# Designing a minibinder for a Streptomyces transcriptional regulator

The target is a helix-turn-helix transcriptional regulator from Streptomyces, or possibly one domain of it. Its binding site combines a strand at the start of the chain, nearby helices and the loops around them. The binder is a 71-residue miniprotein.

Target sequence: MIVLVDHVLSQGTLTQMRRAVGGDGSKAVLVLDTLQDDEFHEIVNYGVSAVVWRHEATRSRLIQAVLAAARGDGDLPADLLGRLIRQMGTGAQPAVAGGSRSPAHGLTPREVEVMRLVAEGFGTAKIAVELCYSERTIKDVMYKLTARLHLRNRAHAVAYALREGYI

Starting binder: SNRERYEKLIEEAREAAKKGDERKLIEVLASFIELVAQHDEPSAVPYFRELDKIASAAGLSLVVVPFNSSQ

Backbone model:
Amino acid sequence: MIVLVDHVLSQGTLTQMRRAVGGDGSKAVLVLDTLQDDEFHEIVNYGVSAVVWRHEATRSRLIQAVLAAARGDGDLPADLLGRLIRQMGTGAQPAVAGGSRSPAHGLTPREVEVMRLVAEGFGTAKIAVELCYSERTIKDVMYKLTARLHLRNRAHAVAYALREGYI
Amino acid sequence: SNRERYEKLIEEAREAAKKGDERKLIEVLASFIELVAQHDEPSAVPYFRELDKIASAAGLSLVVVPFNSSQ
């Protein structure tokens, strides 16, 4: 479990969250002043368990959030939950409604698993066996992530994953 | 300054970790975060790092990463 305290979801904090959650499956609790609507995909895709606003960060609220995260439960502020629901209701943010599918930025946990094996030199067939997918699924994952992130090839995707701290 | 309060909380965390009192350690962590959130003190960074060492050594998977990069 990782507890991250910041004013906003800064690049440094986001990198630490990605490494902890994506690496060993740590649960994340965020304590922030604000969270932008275009950052909601990070919450959903990495399974952030709880968010606490700094101005409401009393001892009892923090204990509740940490304990909820430890159980695998979600604990979001009512205003954040309302923003998420309103965003889904307007249809303006389809990615939030489907949240876990394909974020605009970064790698999903499944994409990170694939990229680790690519970085170890595994071919598509061996990756498929290791992760219990079809070769077609692995090729589709690689095609979609490279297209989405504007990466030119496999080596560029590995370099991106290393530079951004996914692997 | 809040230095004395941070140092007291670190001592409480060490005591809780020595006893294997996970619930008490979570309570100390929450008190620490409440203090930092209310006062927004950059000087709290070394105390977060010490608390992270104590929690990890006690077998807890709690990591506090206080970044203040948005200023």
């Amino acid at each position: 479990m990782i507890v991250l305290v910041d004013h906003v979801l800064s690049q440094g904090t986001l990198t630490q969250m990605r490494r902890a959650v994506g690496g060993d499956g740590s649960k994340a609790v965020l304590v922030l002043d604000t969270l932008q609507d275009d950052e909601f995909h990070e919450i959903v895709n990495y399974g952030v368990s709880a968010v606490v606003w700094r101005h409401e960060a009393t001892r009892s609220r923090l204990i509740q959030a940490v304990l909820a995260a430890a159980r695998g439960d979600g604990d979001l502020p009512a205003d954040l939950l309302g923003r998420l629901i309103r965003q889904m209701g307007t249809g303006a943010q389809p990615a939030v409604a489907g949240g876990s599918r394909s974020p605009a930025h970064g790698l999903t946990p499944r994409e990170v698993e694939v990229m680790r094996l690519v970085a170890e030199g595994f071919g598509t067939a061996k990756i498929a066996v290791e992760l219990c997918y079809s070769e077609r699924t692995i090729k589709d994952v690689m095609y979609k992530l490279t297209a989405r992130l504007h990466l030119r090839n496999r080596a560029h995707a590995v370099a991106y994953a290393l530079r951004e701290g996914y692997i | 300054s809040n230095r004395e309060r941070y140092e007291k909380l670190i001592e409480e965390a060490r005591e809780a970790a020595k006893k294997g009192d996970e619930r008490k350690l979570i309570e100390v962590l929450a008190s620490f975060i409440e203090l930092v959130a209310q006062h927004d003190e950059p000087s709290a960074v070394p105390y977060f790092r010490e608390l992270d060492k104590i929690a990890s050594a006690a077998g807890l998977s709690l990591v506090v990463v206080p970044f203040n990069s948005s200023q």

All structures and binding effects here are model predictions, and experiments might show something different.

At the outset, the binder's second helix lies against the target's Arg59, Leu62, Ile63 and Val66. The following loop reaches the target's His7 and Arg54, and a binder strand pairs with the target's first strand. Each step is made on, and compared with, the best design so far, called the reference.

## The paired strands

What happens with lysine in place of the binder's Val63?

The predicted effect is positive, and this design becomes the reference. Like valine, lysine lies against the target's Ile2 and forms a backbone hydrogen bond with its Val3. Elsewhere, the binder's Glu27 loses its packing against the target's Arg59. Lysine may suit a partly exposed strand position, its carbon chain covering Ile2 while its charge stays in water, but the contacts do not explain the gain.

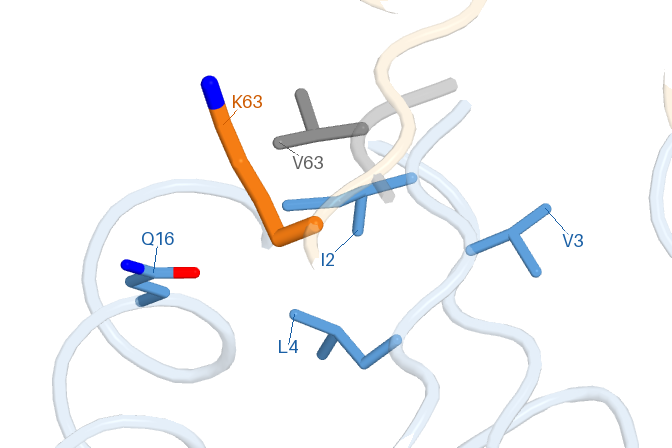
Lysine in place of Val63 near the target's Ile2 and Val3, with the old binder overlaid on the new pose, the old side chain gray, the new one orange and target residues blue. These views use one predicted model apiece and draw its polar contacts as dashes; the text counts only contacts that most of the models share.

## The second helix and its loop

How does the binder fare with leucine in place of Ile26 and arginine in place of Ala30?

The predicted effect is strongly negative, and the reference stands. Ile26 normally touches the target's Val66, while Ala30 nestles against its Arg59, Leu62 and Ile63. The variant cannot be placed reliably on the target, so its contacts are unknown. A long, positive side chain could crowd this mostly hydrophobic spot and repel Arg59, though the leucine may share the blame.

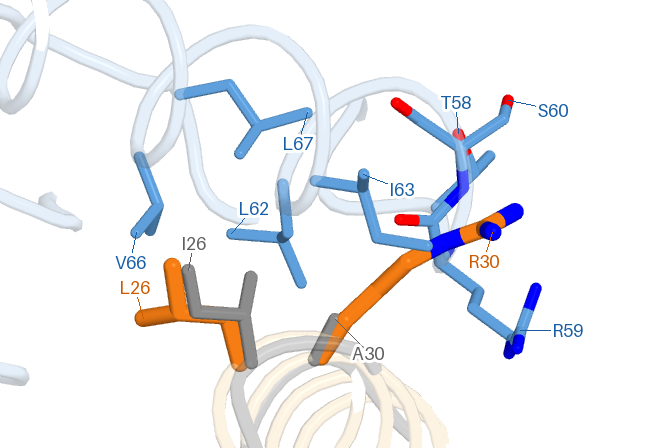
Arginine in place of Ala30 and leucine in place of Ile26, overlaid on the earlier pose near the target's Arg59, Leu62, Ile63 and Val66.

What about arginine in place of Glu34, together with tyrosine in place of Asp40?

Again the predicted effect is strongly negative, and neither mutation is kept. In the reference, Glu34 rests against the target's Thr58 and Arg59 and hydrogen-bonds to the Arg59 backbone, while Asp40 forms a salt bridge with the target's Arg54. No trustworthy pose emerges for the variant. Arginine cannot accept a hydrogen bond as glutamate does, and it brings positive charge toward Arg59. That is a plausible cause, but it cannot be separated from the tyrosine's effect.

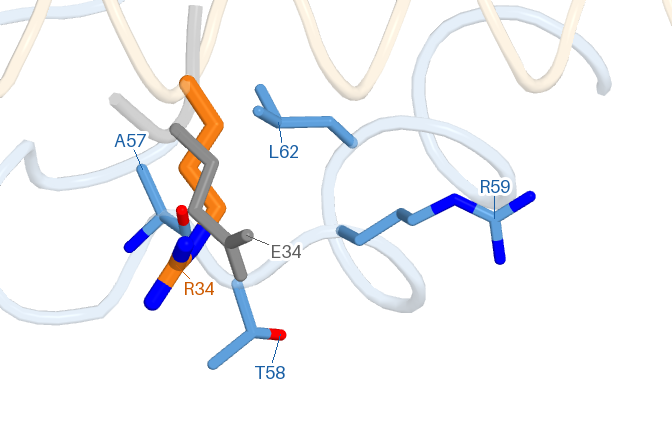
Arginine in place of Glu34, near the target's Thr58 and Arg59.

What follows from glutamate in place of Arg23 and leucine in place of Ala30?

This pair has a large negative predicted effect and is dropped. Glu23 gives up arginine's contact with the target's Leu67. Leu30 still meets the target's Leu62 and Ile63, but reaches Val66 instead of Arg59. The binder's Ile26 loses Val66, and its Glu27 loses both Ile63 and the salt bridge to Arg59. New contacts with the target's Val3 and Val5 do not compensate. Both larger residues tried at position 30 accompany steep declines, which suggests a tight space, though neither is tested alone.

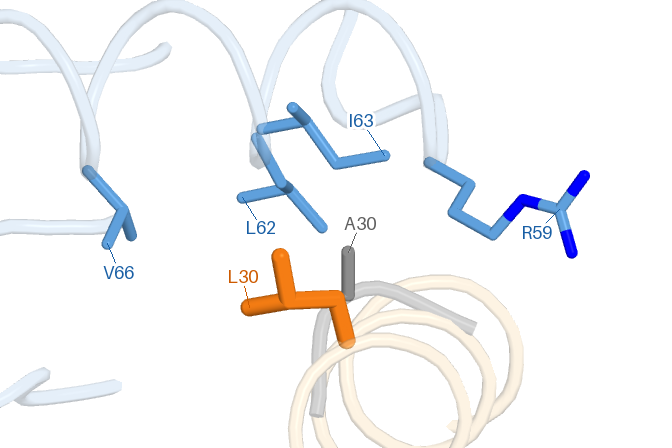
Leucine in place of Ala30, among the target's Arg59, Leu62, Ile63 and Val66.

## The strand and its neighbors

What comes of arginine in place of Lys24, aspartate in place of Ser61 and tyrosine in place of Pro66?

Together they have a positive predicted effect, and all three enter the reference. Asp61 keeps serine's backbone pairing with the target's Met1 and adds a hydrogen bond to that residue's backbone. Tyr66 lies against the target's Val5, which proline did not steadily reach. Arg24, unlike the lysine, comes close to the like-charged Arg59 of the target, a possible cost.

Elsewhere, the binder's Phe67 pairs with the Val5 backbone and touches Gly12, and its Ala37 hydrogen-bonds to Arg54, while its Ile33 leaves Val5 and Val31. Removing proline may favor a more regular strand, but no single mutation can claim the gain.

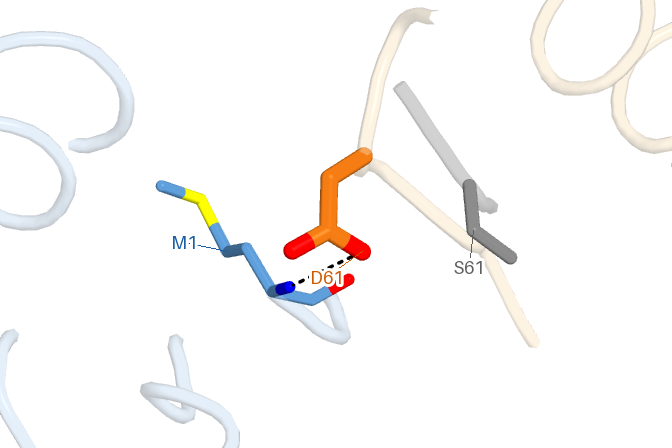
Aspartate in place of Ser61 beside the target's Met1, with the old binder overlaid on the new pose.

How do serine in place of Asp40, glutamate in place of Asp61 and glutamate in place of Lys63 work out?

The predicted effect is sharply negative, so the reference is unchanged. Ser40 hydrogen-bonds to the target's Arg54 but lacks aspartate's salt bridge and its contacts with His7. Glu61 retains the backbone pairing with the target's Met1 without the extra hydrogen bond. Glu63 pairs with Met1 and touches Ile2, but loses lysine's backbone bond to Val3. Weaker strand pairing may contribute, although the three mutations cannot be judged separately.

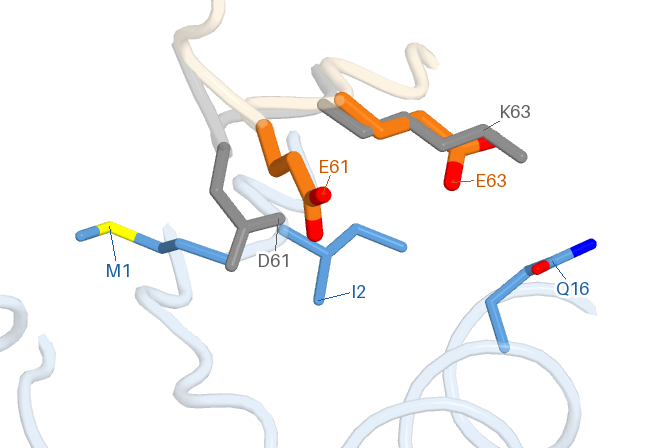
Glutamates in place of Lys63 and Asp61, near the target's Met1, Ile2 and Gln16.

## The third helix and the tail

What is the result of asparagine in place of both Asp52 and Ser69?

The prediction moves in a positive direction, and both are carried forward. Position 52, in the third helix, has no lasting target contact either way. Ser69 hydrogen-bonds to the target's Asp6 and Ser10, whereas Asn69 only grazes His7. Meanwhile the binder's Arg23, Ile33 and Val36 pick up contacts with the target's Leu67, Val5 and Arg54, respectively, and its Phe67 leaves Gln16. The interface may settle differently, but the contacts at the mutated positions do not account for the improvement.

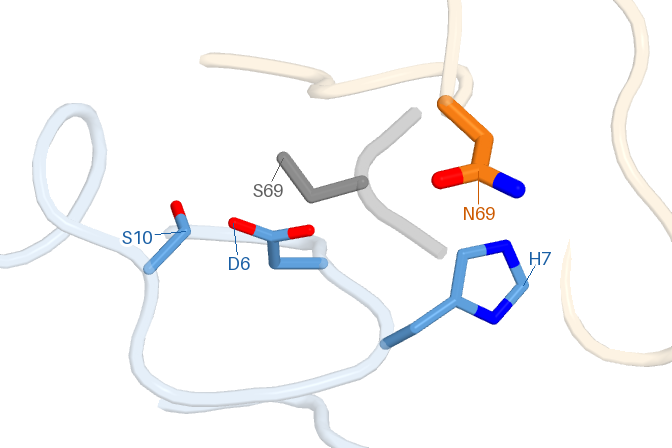
Asparagine in place of Ser69, near the target's Asp6, His7 and Ser10.

And asparagine in place of Ala55, with proline in place of Asn68?

Here the predicted effect is positive, making this the new reference. Neither position holds a steady contact with the target before or after, and the binder's Arg23 loses its packing against the target's Leu67. Proline might stiffen the tail just beyond the strand, but the contacts offer no explanation.

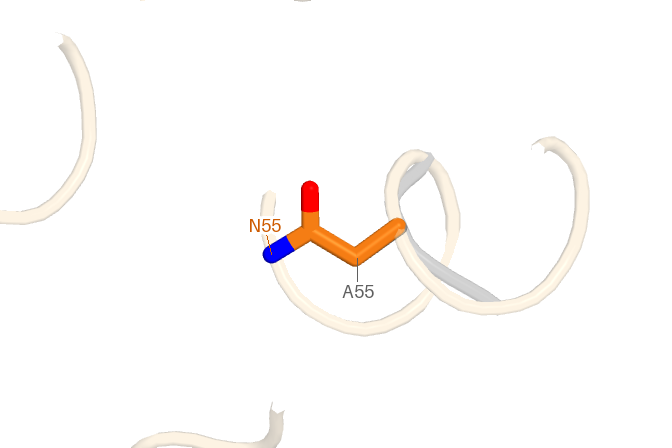
Asparagine in place of Ala55, with no target residue close enough to be drawn.

## Around the second helix

What does alanine in place of both Arg23 and Leu29 do?

The predicted effect is neutral, and the reference stays. Arg23 only brushes the target's Ile63 and Leu67, as Leu29 does its Val66. The alanines make no steady contact, and the binder's Asn69 slips off the target's His7. These marginal contacts seem to contribute little.

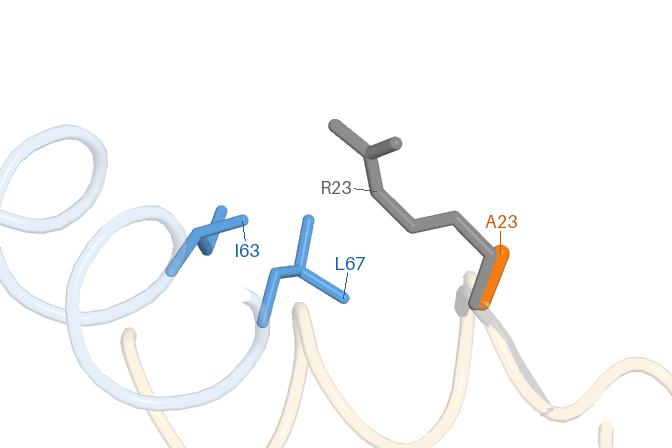
Alanine in place of Arg23, near the target's Ile63 and Leu67.

What changes with proline in place of Asp40?

Predicted binding is essentially unchanged, and aspartate stays. Proline still touches the target's His7 but forms neither the hydrogen bond to it nor the salt bridge to Arg54. The binder's Gln38 and Asn69 also lose their hold on Arg54 and His7, respectively, while its Ser70 gains a hydrogen bond to the target's Asp6. The salt bridge thus appears dispensable, so its loss alone is unlikely to explain the declines seen with tyrosine or serine here.

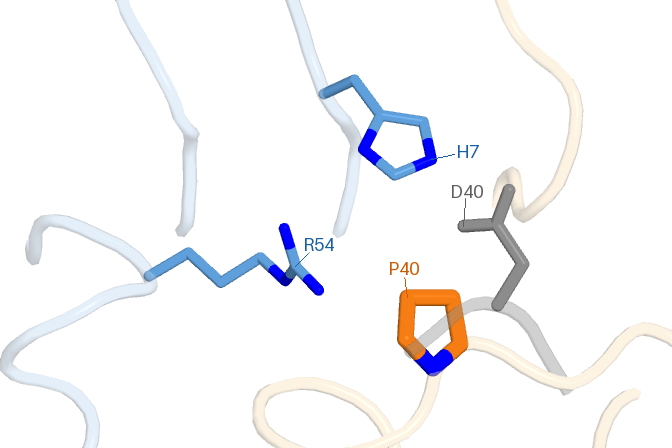
Proline in place of Asp40, beside the target's His7 and Arg54.

How does the design respond to alanine in place of Glu7 and isoleucine in place of Leu35?

The predicted effect is negligible, and neither is adopted. Both positions, in the first and second helices, lack steady target contact before and after. The binder's Ala37 settles against the target's Arg54, while Gln38 and Asn69 again lose their contacts, with no net consequence.

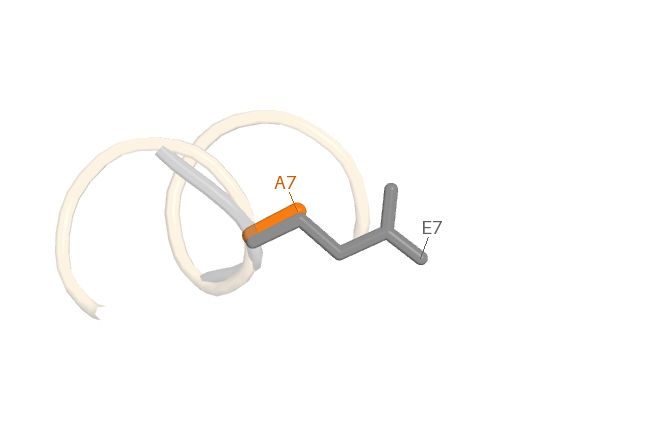
Alanine in place of Glu7, with no target residue near enough to be shown.

## The far end of the strand

What about glutamine in place of Arg23 and isoleucine in place of Phe67?

The prediction holds level, leaving the reference as it is. Gln23 skims the target's Ile63 and Leu67 just as arginine does. Ile67 preserves phenylalanine's backbone bond to the target's Val5 and its contacts with Asp6, Gly12 and Thr13. A branched hydrophobic side chain seems to serve here as well as a ring.

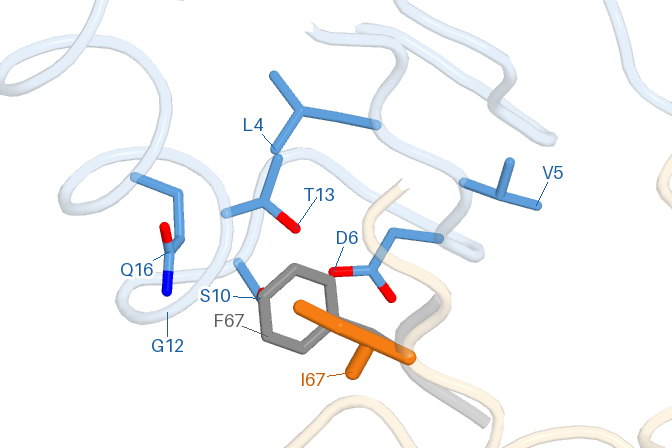
Isoleucine in place of Phe67, near the target's Val5, Asp6, Gly12 and Thr13.

What happens with tryptophan in place of Tyr66?

The predicted effect is negative, and tyrosine stays. Both rings lie against the target's Val5, but with tryptophan the binder's Val36 and Gln38 lose their hydrogen bonds to the target's Arg54. The bulkier ring may fit less well and nudge the end of the second helix, though the lost bonds need not be the cause.

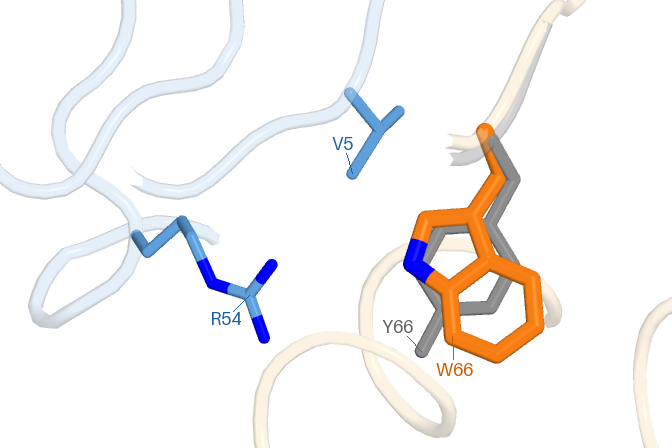
Tryptophan in place of Tyr66, near the target's Val5 and Arg54.

## The helix end and the loop

What does isoleucine in place of Leu35 do by itself?

Its predicted effect is neutral, so it is not kept. Neither side chain engages the target steadily. As when this mutation is paired with Ala7, the binder's Gln38 and Asn69 let go of the target's Arg54 and His7 at no apparent cost.

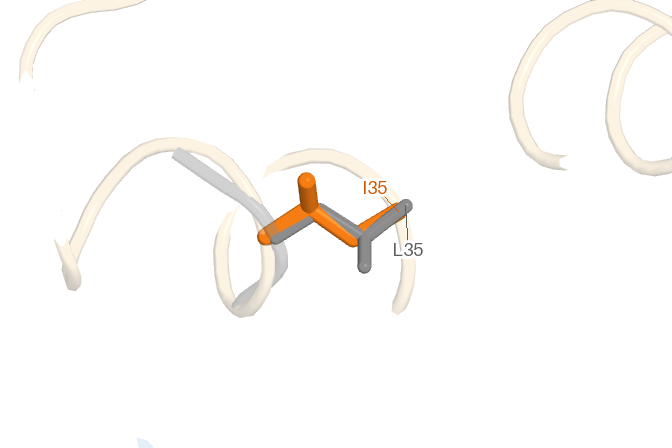
Isoleucine in place of Leu35, with no target residue close enough to appear.

What follows from isoleucine in place of Arg23, serine in place of Ala37 and leucine in place of Asp40?

The predicted effect is about nil, and the reference remains. Ile23 loses arginine's faint contacts. Ser37 keeps its backbone bond to the target's Arg54 and also rests against it. Leu40 trades aspartate's polar bonds for packing against the target's Asp6, His7 and Arg54. The binder's Val65, Pro68 and Ser70 gain contacts, while its Val36, Gln38 and Asn69 lose theirs. This region appears to accept packing as readily as charge pairing.

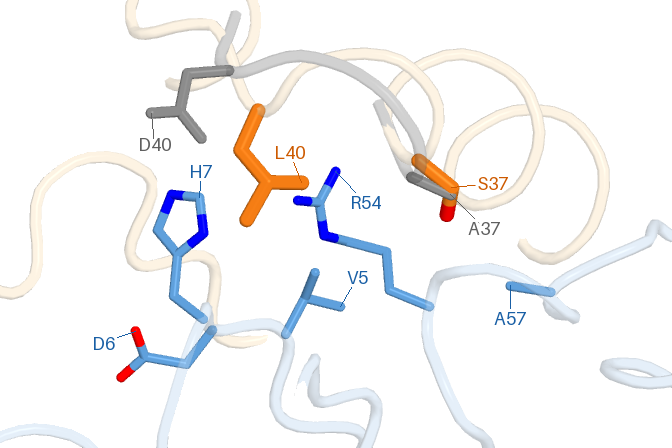
Leucine in place of Asp40 and serine in place of Ala37, near the target's Asp6, His7 and Arg54.

## The loop and the near end of the strand

How do aspartate in place of His39 and tryptophan in place of Lys63 fare?

They make no appreciable predicted difference and are left out. Asp39, like histidine, only grazes the target's Arg54 and forms no salt bridge. Trp63 keeps the backbone bonds to the target's Met1 and Val3 and also covers Ile2. Lysine's charge therefore seems unnecessary, and the strand pairing may matter more.

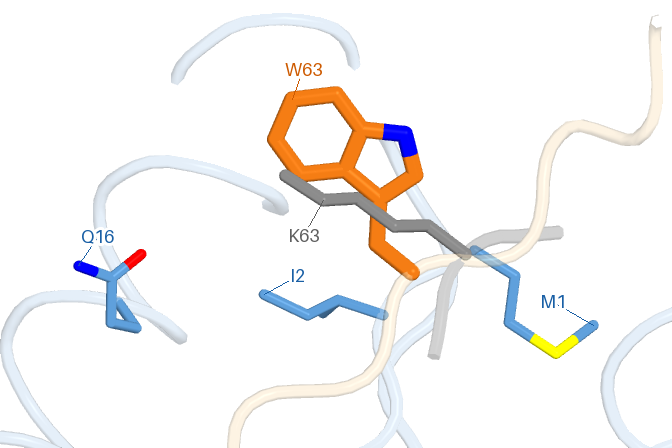
Tryptophan in place of Lys63, near the target's Met1, Ile2 and Gln16.

What comes of tyrosine in place of Ser31 and isoleucine in place of Leu62?

The predicted effect is neutral, and the reference holds. Tyr31 lies against the target's Arg59 instead of hydrogen-bonding to it, and Ile62 touches the target's Met1 as leucine does. The salt bridge to Arg59 passes from the binder's Glu27 to its Glu34. The binder's Asp61 loses its extra bond to Met1, and its Ala37 gains packing against Arg54. Arg59 seems able to change acidic partners without penalty.

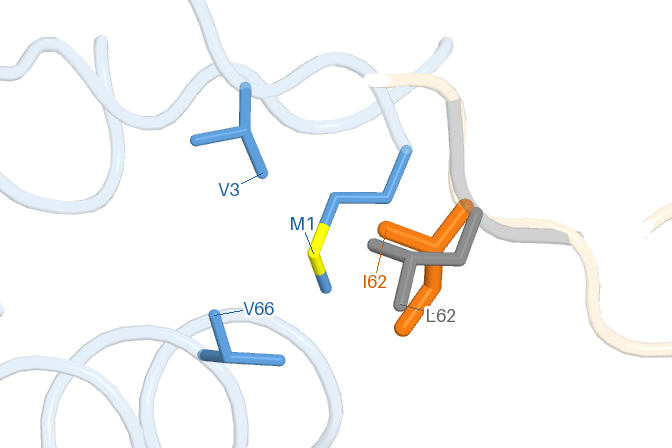
Isoleucine in place of Leu62, near the target's Met1, Val3 and Val66.

## What the target wants from a binder

The best design is the reference reached with Asn55 and Pro68, which also carries Arg24, Asn52, Asp61, Lys63, Tyr66 and Asn69. It is predicted to be far better than the start, and its interface is modelled with confidence.

Final binder: SNRERYEKLIEEAREAAKKGDERRLIEVLASFIELVAQHDEPSAVPYFRELNKINSAAGLDLKVVYFPNSQ

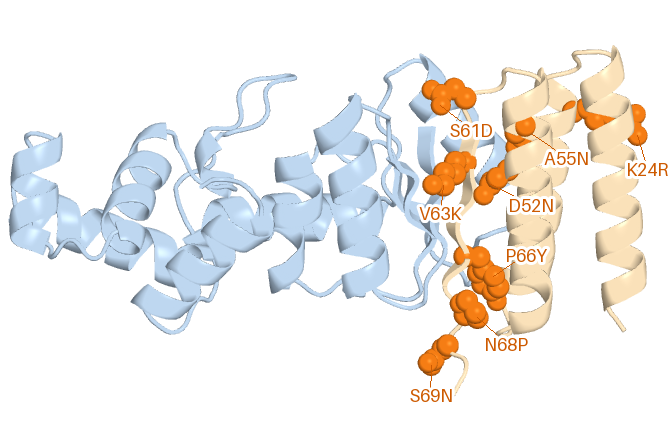
The final complex, with the target pale blue, the binder pale orange and side chains that differ from the start as orange spheres.

The predictions favor a binder whose residues 61 to 67 run along the target's Met1 to Val5, held by backbone hydrogen bonds. Hydrophobic side chains at binder positions 62, 64, 65 and 67 support this pairing. The best design has aspartate at 61, lysine does better than valine at 63, and tyrosine does better than tryptophan at 66.

On the second helix, they favor keeping hydrophobic Ile26 and Ile33, a small Ala30, and acidic Glu27 and Glu34 beside the target's Arg59. The loop facing the target's His7 and Arg54 is more forgiving, accepting aspartate, proline or leucine at binder position 40. Position 23 tolerates several uncharged residues.

Besides tryptophan at 66, the predictions argue against bulk at 30, arginine at 34, and glutamates at 61 and 63. Those last three warnings are less certain, because each comes from mutations made in combination.